Scientist: The target is an IS3 family transposase from Bacillota: MSEIQIDGPLQCIVSDMTAFWVKGIYYELTLYMDLWNNEILSHSLSSKRGDRTTYISGLENLLEIKKQHPEYQMILHSDQGSVYASKAYNDLLPMYVVRSMSRAGTPTDNSAMESINGWIKAELFMDFHVTGERPVYEEVNEYIKFFNEERPAYALSYLTPKQYRERYAA

The starting design is a 77-residue minibinder: MEREDELRRVFEEFYREFRFLMRLYRKGGKWEKFRKLMRQFHEILLEAFDGGDLSSVEDLRAFLKWMLEELKEALKR

Here is the predicted structure of the unmutated complex.
Amino acid sequence: MSEIQIDGPLQCIVSDMTAFWVKGIYYELTLYMDLWNNEILSHSLSSKRGDRTTYISGLENLLEIKKQHPEYQMILHSDQGSVYASKAYNDLLPMYVVRSMSRAGTPTDNSAMESINGWIKAELFMDFHVTGERPVYEEVNEYIKFFNEERPAYALSYLTPKQYRERYAA
Amino acid sequence: MEREDELRRVFEEFYREFRFLMRLYRKGGKWEKFRKLMRQFHEILLEAFDGGDLSSVEDLRAFLKWMLEELKEALKR
Repeated sequence: MSEIQIDGPLQCIVSDMTAFWVKGIYYELTLYMDLWNNEILSHSLSSKRGDRTTYISGLENLLEIKKQHPEYQMILHSDQGSVYASKAYNDLLPMYVVRSMSRAGTPTDNSAMESINGWIKAELFMDFHVTGERPVYEEVNEYIKFFNEERPAYALSYLTPKQYRERYAA
Repeated sequence: MEREDELRRVFEEFYREFRFLMRLYRKGGKWEKFRKLMRQFHEILLEAFDGGDLSSVEDLRAFLKWMLEELKEALKR
């Protein structure tokens, strides 16, 4: 896994869950991010602790995208959290999707996602002002769209993830 | 090497002020205007890259500074 060449979209996807509170209500946000260009391909939000449906609906959305390109394998990387390790989750994977799992807290295996989770929390609360005055899922959706389509990224030569994909995907 | 370090510093200077302006657009109810401007800036950026107009760190710094000034001016309108 560590020697996998990433030279295009849908080759290596990282998924993780981050949790936060808005006005005393607990939320879990599950993300699926393309490691090639840091594009968030799928996300799901729930106010229920340990809600497996966010992981699964996020996966199903990702798989709808990937099935258009079944000719090469995609690695789906996560930690060993109970949902990611579950039979129900892994039984959903088609043959062209291969699981990779790290131990929790292994920085080099999941460092891109740890950075994104940190940025998401900071920008959602400090810059986007997620206050709960509007439905939290709407604010999160707006941020994810901003992240992919308007947020310049140093690692992408200041392009957005979407622009980078449109410019460099073969 | 030194070029990449300098480009990182240029981006960091830009992004700090960018986040501040983004907050002002959000709080001011002007988010859609912000998004339209960002799409326009990104198209100009791509055309400049394709034309070789941003070949130096100084050219990139000037472009990013121009973006920030345009965001500041549009906020006043």

Where do they meet?

Colleague: The binder's first two helices do most of the work. They cover the target's Phe128, Phe146 and a loop carrying Pro152, Tyr154 and Tyr158, while binder arginines pair with target acids such as Asp127 and Glu150. Every structure and binding effect here is predicted by computer, not measured. Each mutant is compared with its parent, the best design so far.

Scientist: What happens with tyrosine in place of the binder's Glu4 and lysine in place of Met38?

Colleague: That mutant comes out behind in the prediction. Glu4 makes a backbone hydrogen bond with the target's Tyr154, and Met38 rests against its Glu150. The mutant cannot be placed reliably, so there are no new contacts to explain the loss.

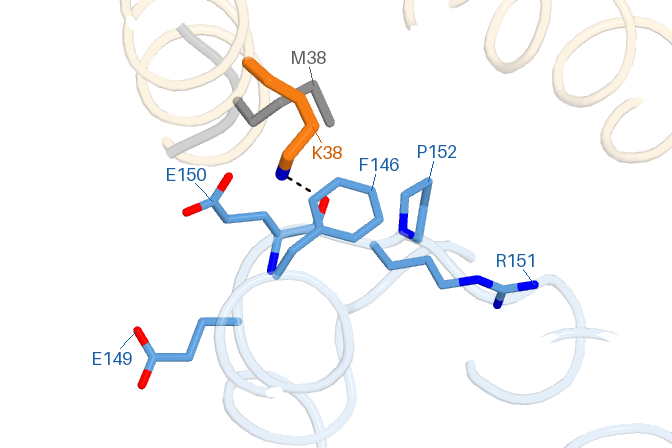
Lysine (orange) in place of the binder's Met38 (gray), with target residues including Phe146, Glu150 and Pro152 in blue. Each close-up shows one of several predicted models, with close polar atoms joined by dashes; the text follows the consensus of the predictions, so the two can differ.

Scientist: And alanine in place of Val10, with histidine in place of Phe49?

Colleague: Computed binding goes up sharply, and this becomes the parent. Phe49 only grazes the target's Ser157 and Leu159, whereas His49 lies against Leu159 and Tyr168 and hydrogen-bonds to that tyrosine. Position 10 has little contact either way. A ring that can also hydrogen-bond plausibly suits this spot, though the two mutations share the credit.

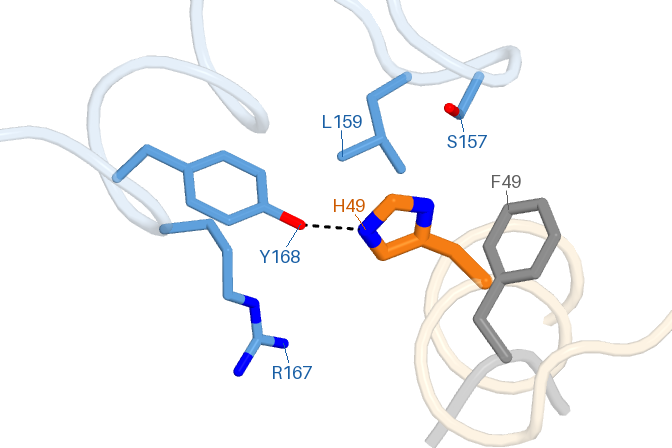
Histidine in place of Phe49, with the target's Ser157, Leu159 and Tyr168.

Scientist: What about lysine in place of Arg26 and serine in place of His42?

Colleague: It scores far below the parent. Lys26 keeps the hydrogen bond to the backbone of the target's Phe128 but loses the salt bridge to Glu142. Ser42 keeps a backbone hydrogen bond with the target's Gln163, giving up histidine's contacts with Glu150, Pro152 and Thr160. Either loss could matter.

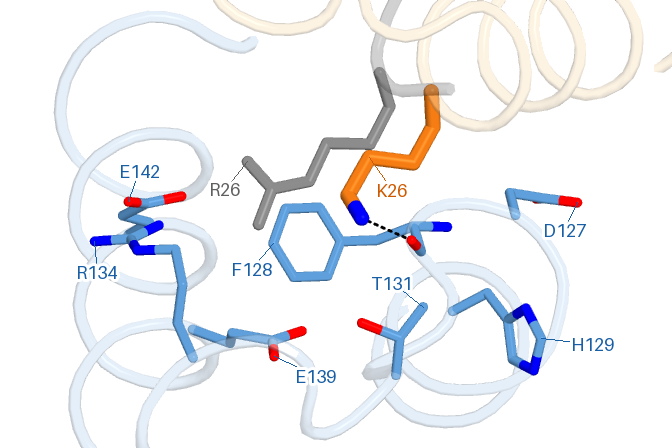
Lysine in place of Arg26, with the target's Phe128, Glu139 and Glu142.

Scientist: Valine in place of both Phe11 and Met38?

Colleague: The pair is predicted to diminish binding greatly. Phe11 spans the target's Pro152, Ala153, Tyr154 and Tyr158, while Val11 reaches only Tyr154. Val38 loses methionine's contact with the target's Pro152. Valine is probably too short for this loop, and it also favors helices less.

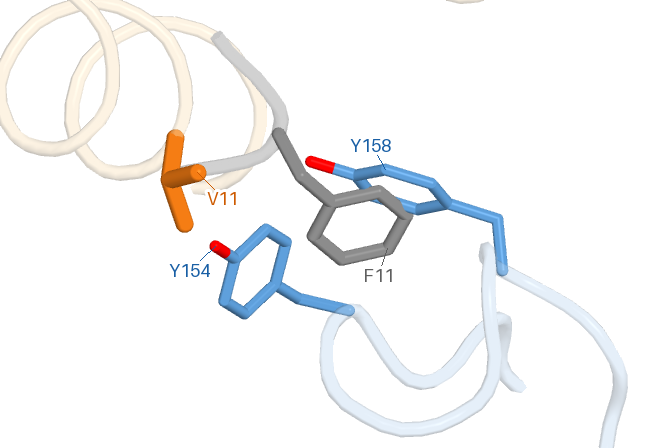
Valine in place of Phe11, with the parent laid onto the new pose beside the target's Tyr154 and Tyr158.

Scientist: How do glutamine in place of Met22 and phenylalanine in place of Met38 fare?

Colleague: Computed binding goes down steeply. Met22 touches the target's Glu123, Asp127 and Phe146, and Gln22 touches Phe128 and Phe146. Phe38 adds a contact with Phe146, but the binder's Phe14 and Tyr15 come away from the target's Pro152. The bulkier ring may disturb its neighbors, or glutamine may be too polar for the aromatic patch.

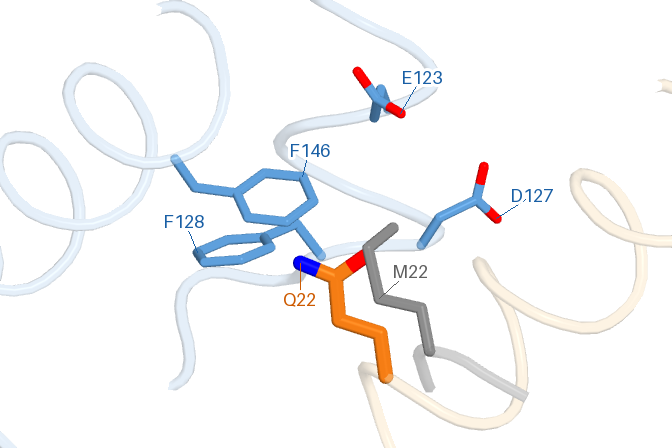
Glutamine in place of Met22, with the target's Glu123, Asp127, Phe128 and Phe146.

Scientist: And methionine in place of Phe18, with serine in place of His42?

Colleague: This mutant comes out ahead in the prediction, and both mutations carry forward. Phe18 sits against the target's Phe146 and Pro152, whereas Met18 merely brushes Glu123 and Arg151. Ser42 again keeps only its backbone bond. Meanwhile the binder's Tyr15 trades a hydrogen bond with the target's Glu123 for one to the Pro152 backbone. Slimmer side chains may let the helices settle differently, but the contacts give no clear explanation. Serine is evidently acceptable here, which casts suspicion on Lys26 earlier.

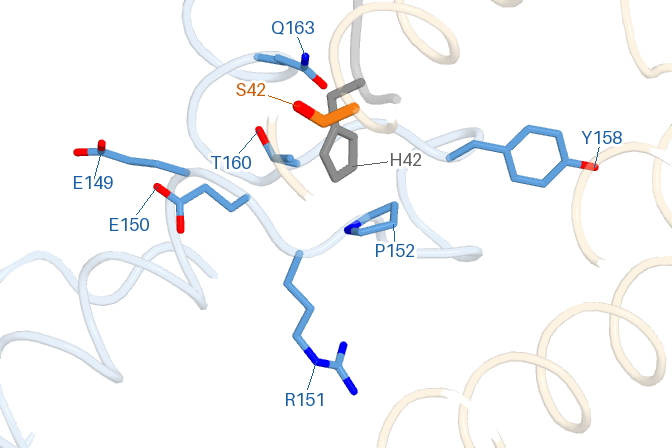
Serine in place of His42, with the target's Glu150, Pro152, Thr160 and Gln163.

Scientist: What of methionine in place of Tyr15 and phenylalanine in place of Tyr25?

Colleague: It scores about level with the parent, which stays. Met15 still leans on the target's Arg151 but loses the hydrogen bonds to the Pro152 and Tyr154 backbone, so those seem dispensable. Neither residue at position 25 makes lasting contact.

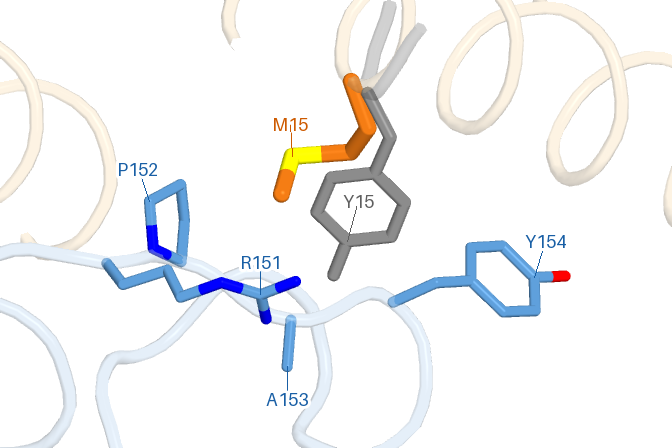
Methionine in place of Tyr15, with the target's Arg151, Pro152 and Tyr154.

Scientist: Arginine in place of Met22, and glutamine in place of Arg39?

Colleague: Together they are predicted to destabilize the complex severely. Arg22 gains a salt bridge to the target's Asp127, while Gln39 loses one to its Glu150. That loss may be costly, as may putting a charge against the target's Phe128 and Phe146.

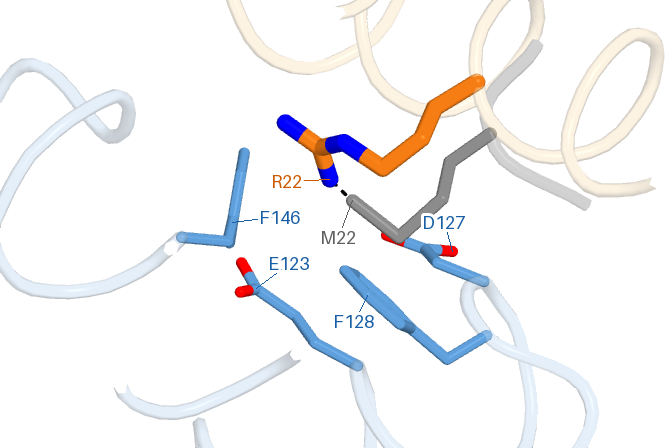
Arginine in place of Met22, with the target's Asp127, Phe128 and Phe146.

Scientist: What does methionine do in place of both Leu46 and Leu60?

Colleague: The mutant comes out far behind in the prediction. Met46 keeps the contact with the target's Leu159 and adds Gln163, and Met60, on the third helix, still meets Tyr158. These contacts don't explain the drop. Perhaps the less flexible leucine supports the helical bundle better.

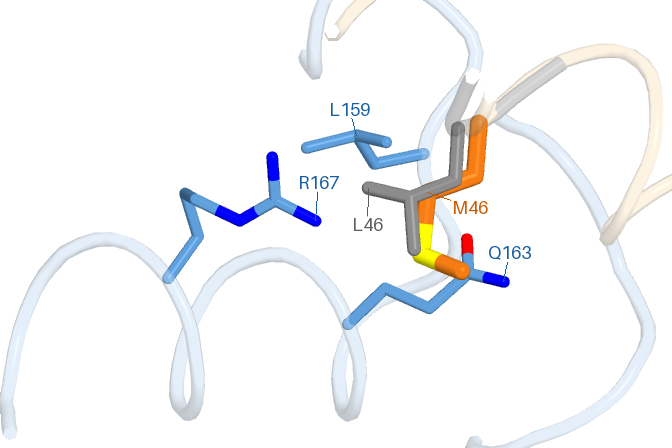
Methionine in place of Leu46, with the target's Leu159, Gln163 and Arg167.

Scientist: And glutamate in place of Arg19, with tyrosine in place of Leu60?

Colleague: Computed binding goes down a long way. In the parent, Arg19 lies along the target's Ala122 and Glu123 and pairs with Asp127, while Leu60 meets Tyr158. The mutant has no dependable placement. Glutamate could be repelled by those acids, and tyrosine could be too large.

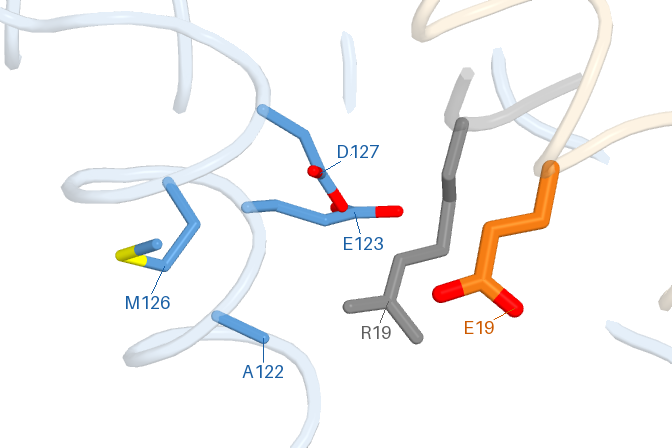
Glutamate in place of Arg19, with the target's Ala122, Glu123 and Asp127.

Scientist: How about leucine in place of Phe11 and phenylalanine in place of Leu45?

Colleague: That scores far below the parent. Leu11 retains the target's Tyr154 and Tyr158 but loses Pro152, and position 45 also leaves Pro152, for Ser157 and Tyr158. The binder's Glu4 and Arg8 lose hold of Tyr154, as they do in the Val11 mutant. This suggests that Phe11 helps seat the first helix, though it never changes alone.

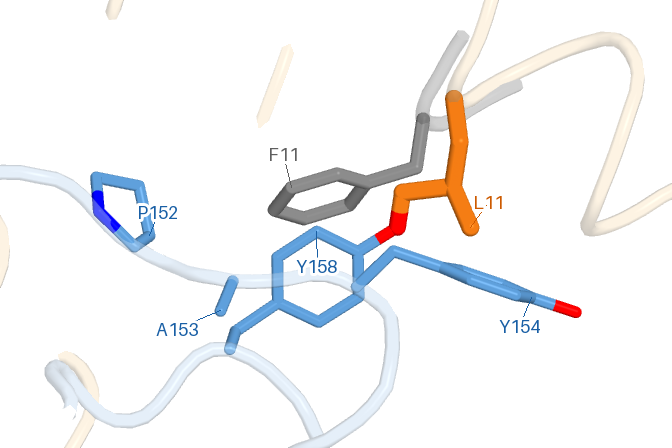
Leucine in place of Phe11, with the target's Pro152, Tyr154 and Tyr158.

Scientist: Phenylalanine in place of Leu7, and arginine in place of Asp50?

Colleague: Predicted binding is essentially unchanged, so the parent stands. Either residue at position 7 only skims the target's Tyr154 and Tyr158. Arg50 replaces a salt bridge to the target's Arg167 with two neighboring positive charges, so that pairing probably contributes little, perhaps because water screens it.

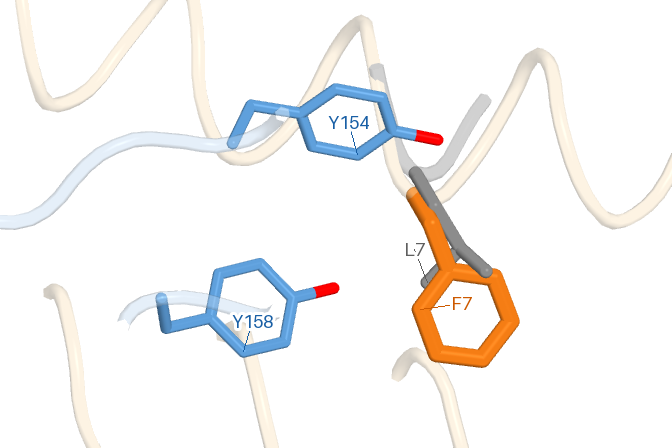
Phenylalanine in place of Leu7, with the target's Tyr154 and Tyr158.

Scientist: What follows from valine in place of Glu4 and asparagine in place of Met22?

Colleague: They are predicted to diminish binding heavily. Valine's side chain cannot hydrogen-bond to the target's Tyr154 as Glu4 does, and short, polar asparagine is unlikely to cover the target's Phe128 and Phe146 as Met22 does. Both are inferences, since the mutant's position on the target is uncertain.

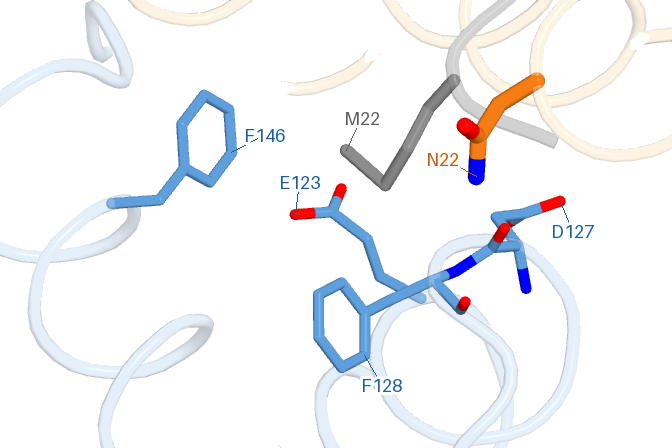
Asparagine in place of Met22, with the mutant laid onto the parent's pose beside the target's Asp127, Phe128 and Phe146.

Scientist: And serine in place of Glu2, with threonine in place of His49?

Colleague: The prediction is roughly a tie, and neither is kept. Position 2 has no stable contact before or after. Thr49 preserves histidine's hydrogen bond to the backbone of the target's Ser157 but loses Leu159 and Tyr168. A polar group may therefore matter more here than a ring.

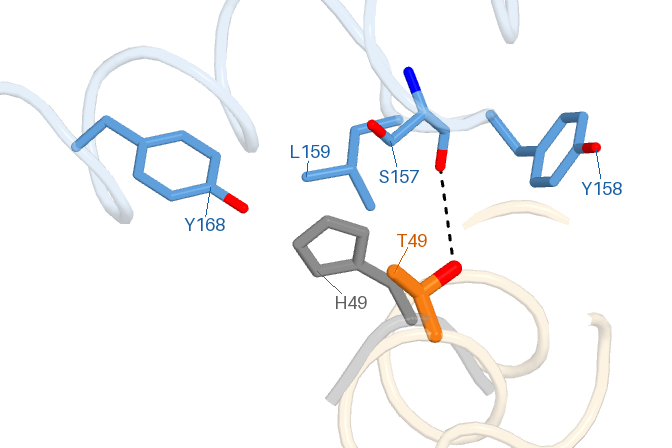
Threonine in place of His49, with the target's Ser157, Leu159 and Tyr168.

Scientist: What about valine in place of Arg23 and leucine in place of His49?

Colleague: This one scores below the parent. Val23 still touches the target's Asp127 but cannot form arginine's salt bridge. Leu49 rests on the target's Tyr158, without the hydrogen bonds to Ser157 and Tyr168. That fits a polar preference at 49, although the lost salt bridge could equally be responsible.

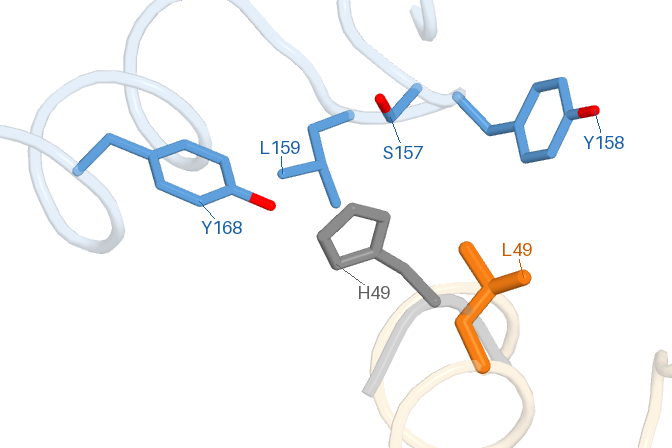
Leucine in place of His49, with the target's Ser157, Tyr158 and Tyr168.

Scientist: Which design is best overall?

Colleague: The one with alanine in place of Val10, methionine in place of Phe18, serine in place of His42 and histidine in place of Phe49. It comes out far ahead of the start, with a confidently predicted interface: MEREDELRRAFEEFYREMRFLMRLYRKGGKWEKFRKLMRQFSEILLEAHDGGDLSSVEDLRAFLKWMLEELKEALKR

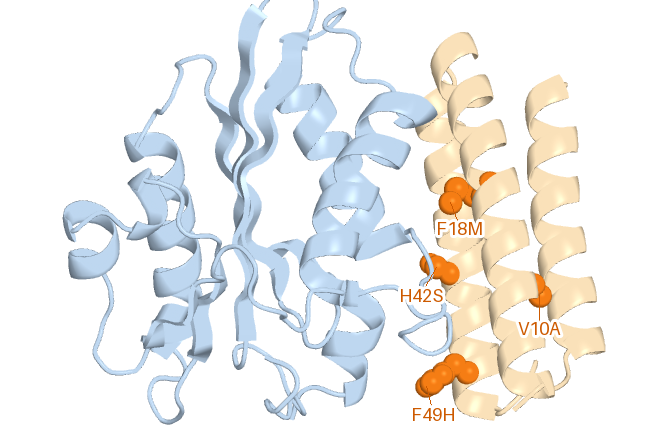
The final complex, with the target pale blue, the binder pale orange and the side chains that differ from the start as orange spheres.

Scientist: So what does this target want from a binder?

Colleague: The mutations come in pairs, so each position's role is tentative. The predictions favor a nonpolar center: phenylalanine at binder position 11 against the target's Pro152, Tyr154 and Tyr158, methionines at 22 and 38 around its Phe146, and leucines at 45, 46 and 60 along its loop. Around that center they favor arginines at 19, 23, 26 and 39 facing the target's acids, and a hydrogen-bonding histidine or threonine at 49. Serine at 42 does well alongside methionine at 18, and positions 2, 7, 15, 25 and 50 appear tolerant. They disfavor mutants that shrink Phe11, make position 22 polar, replace Met38 or those leucines, or give up the arginine salt bridges.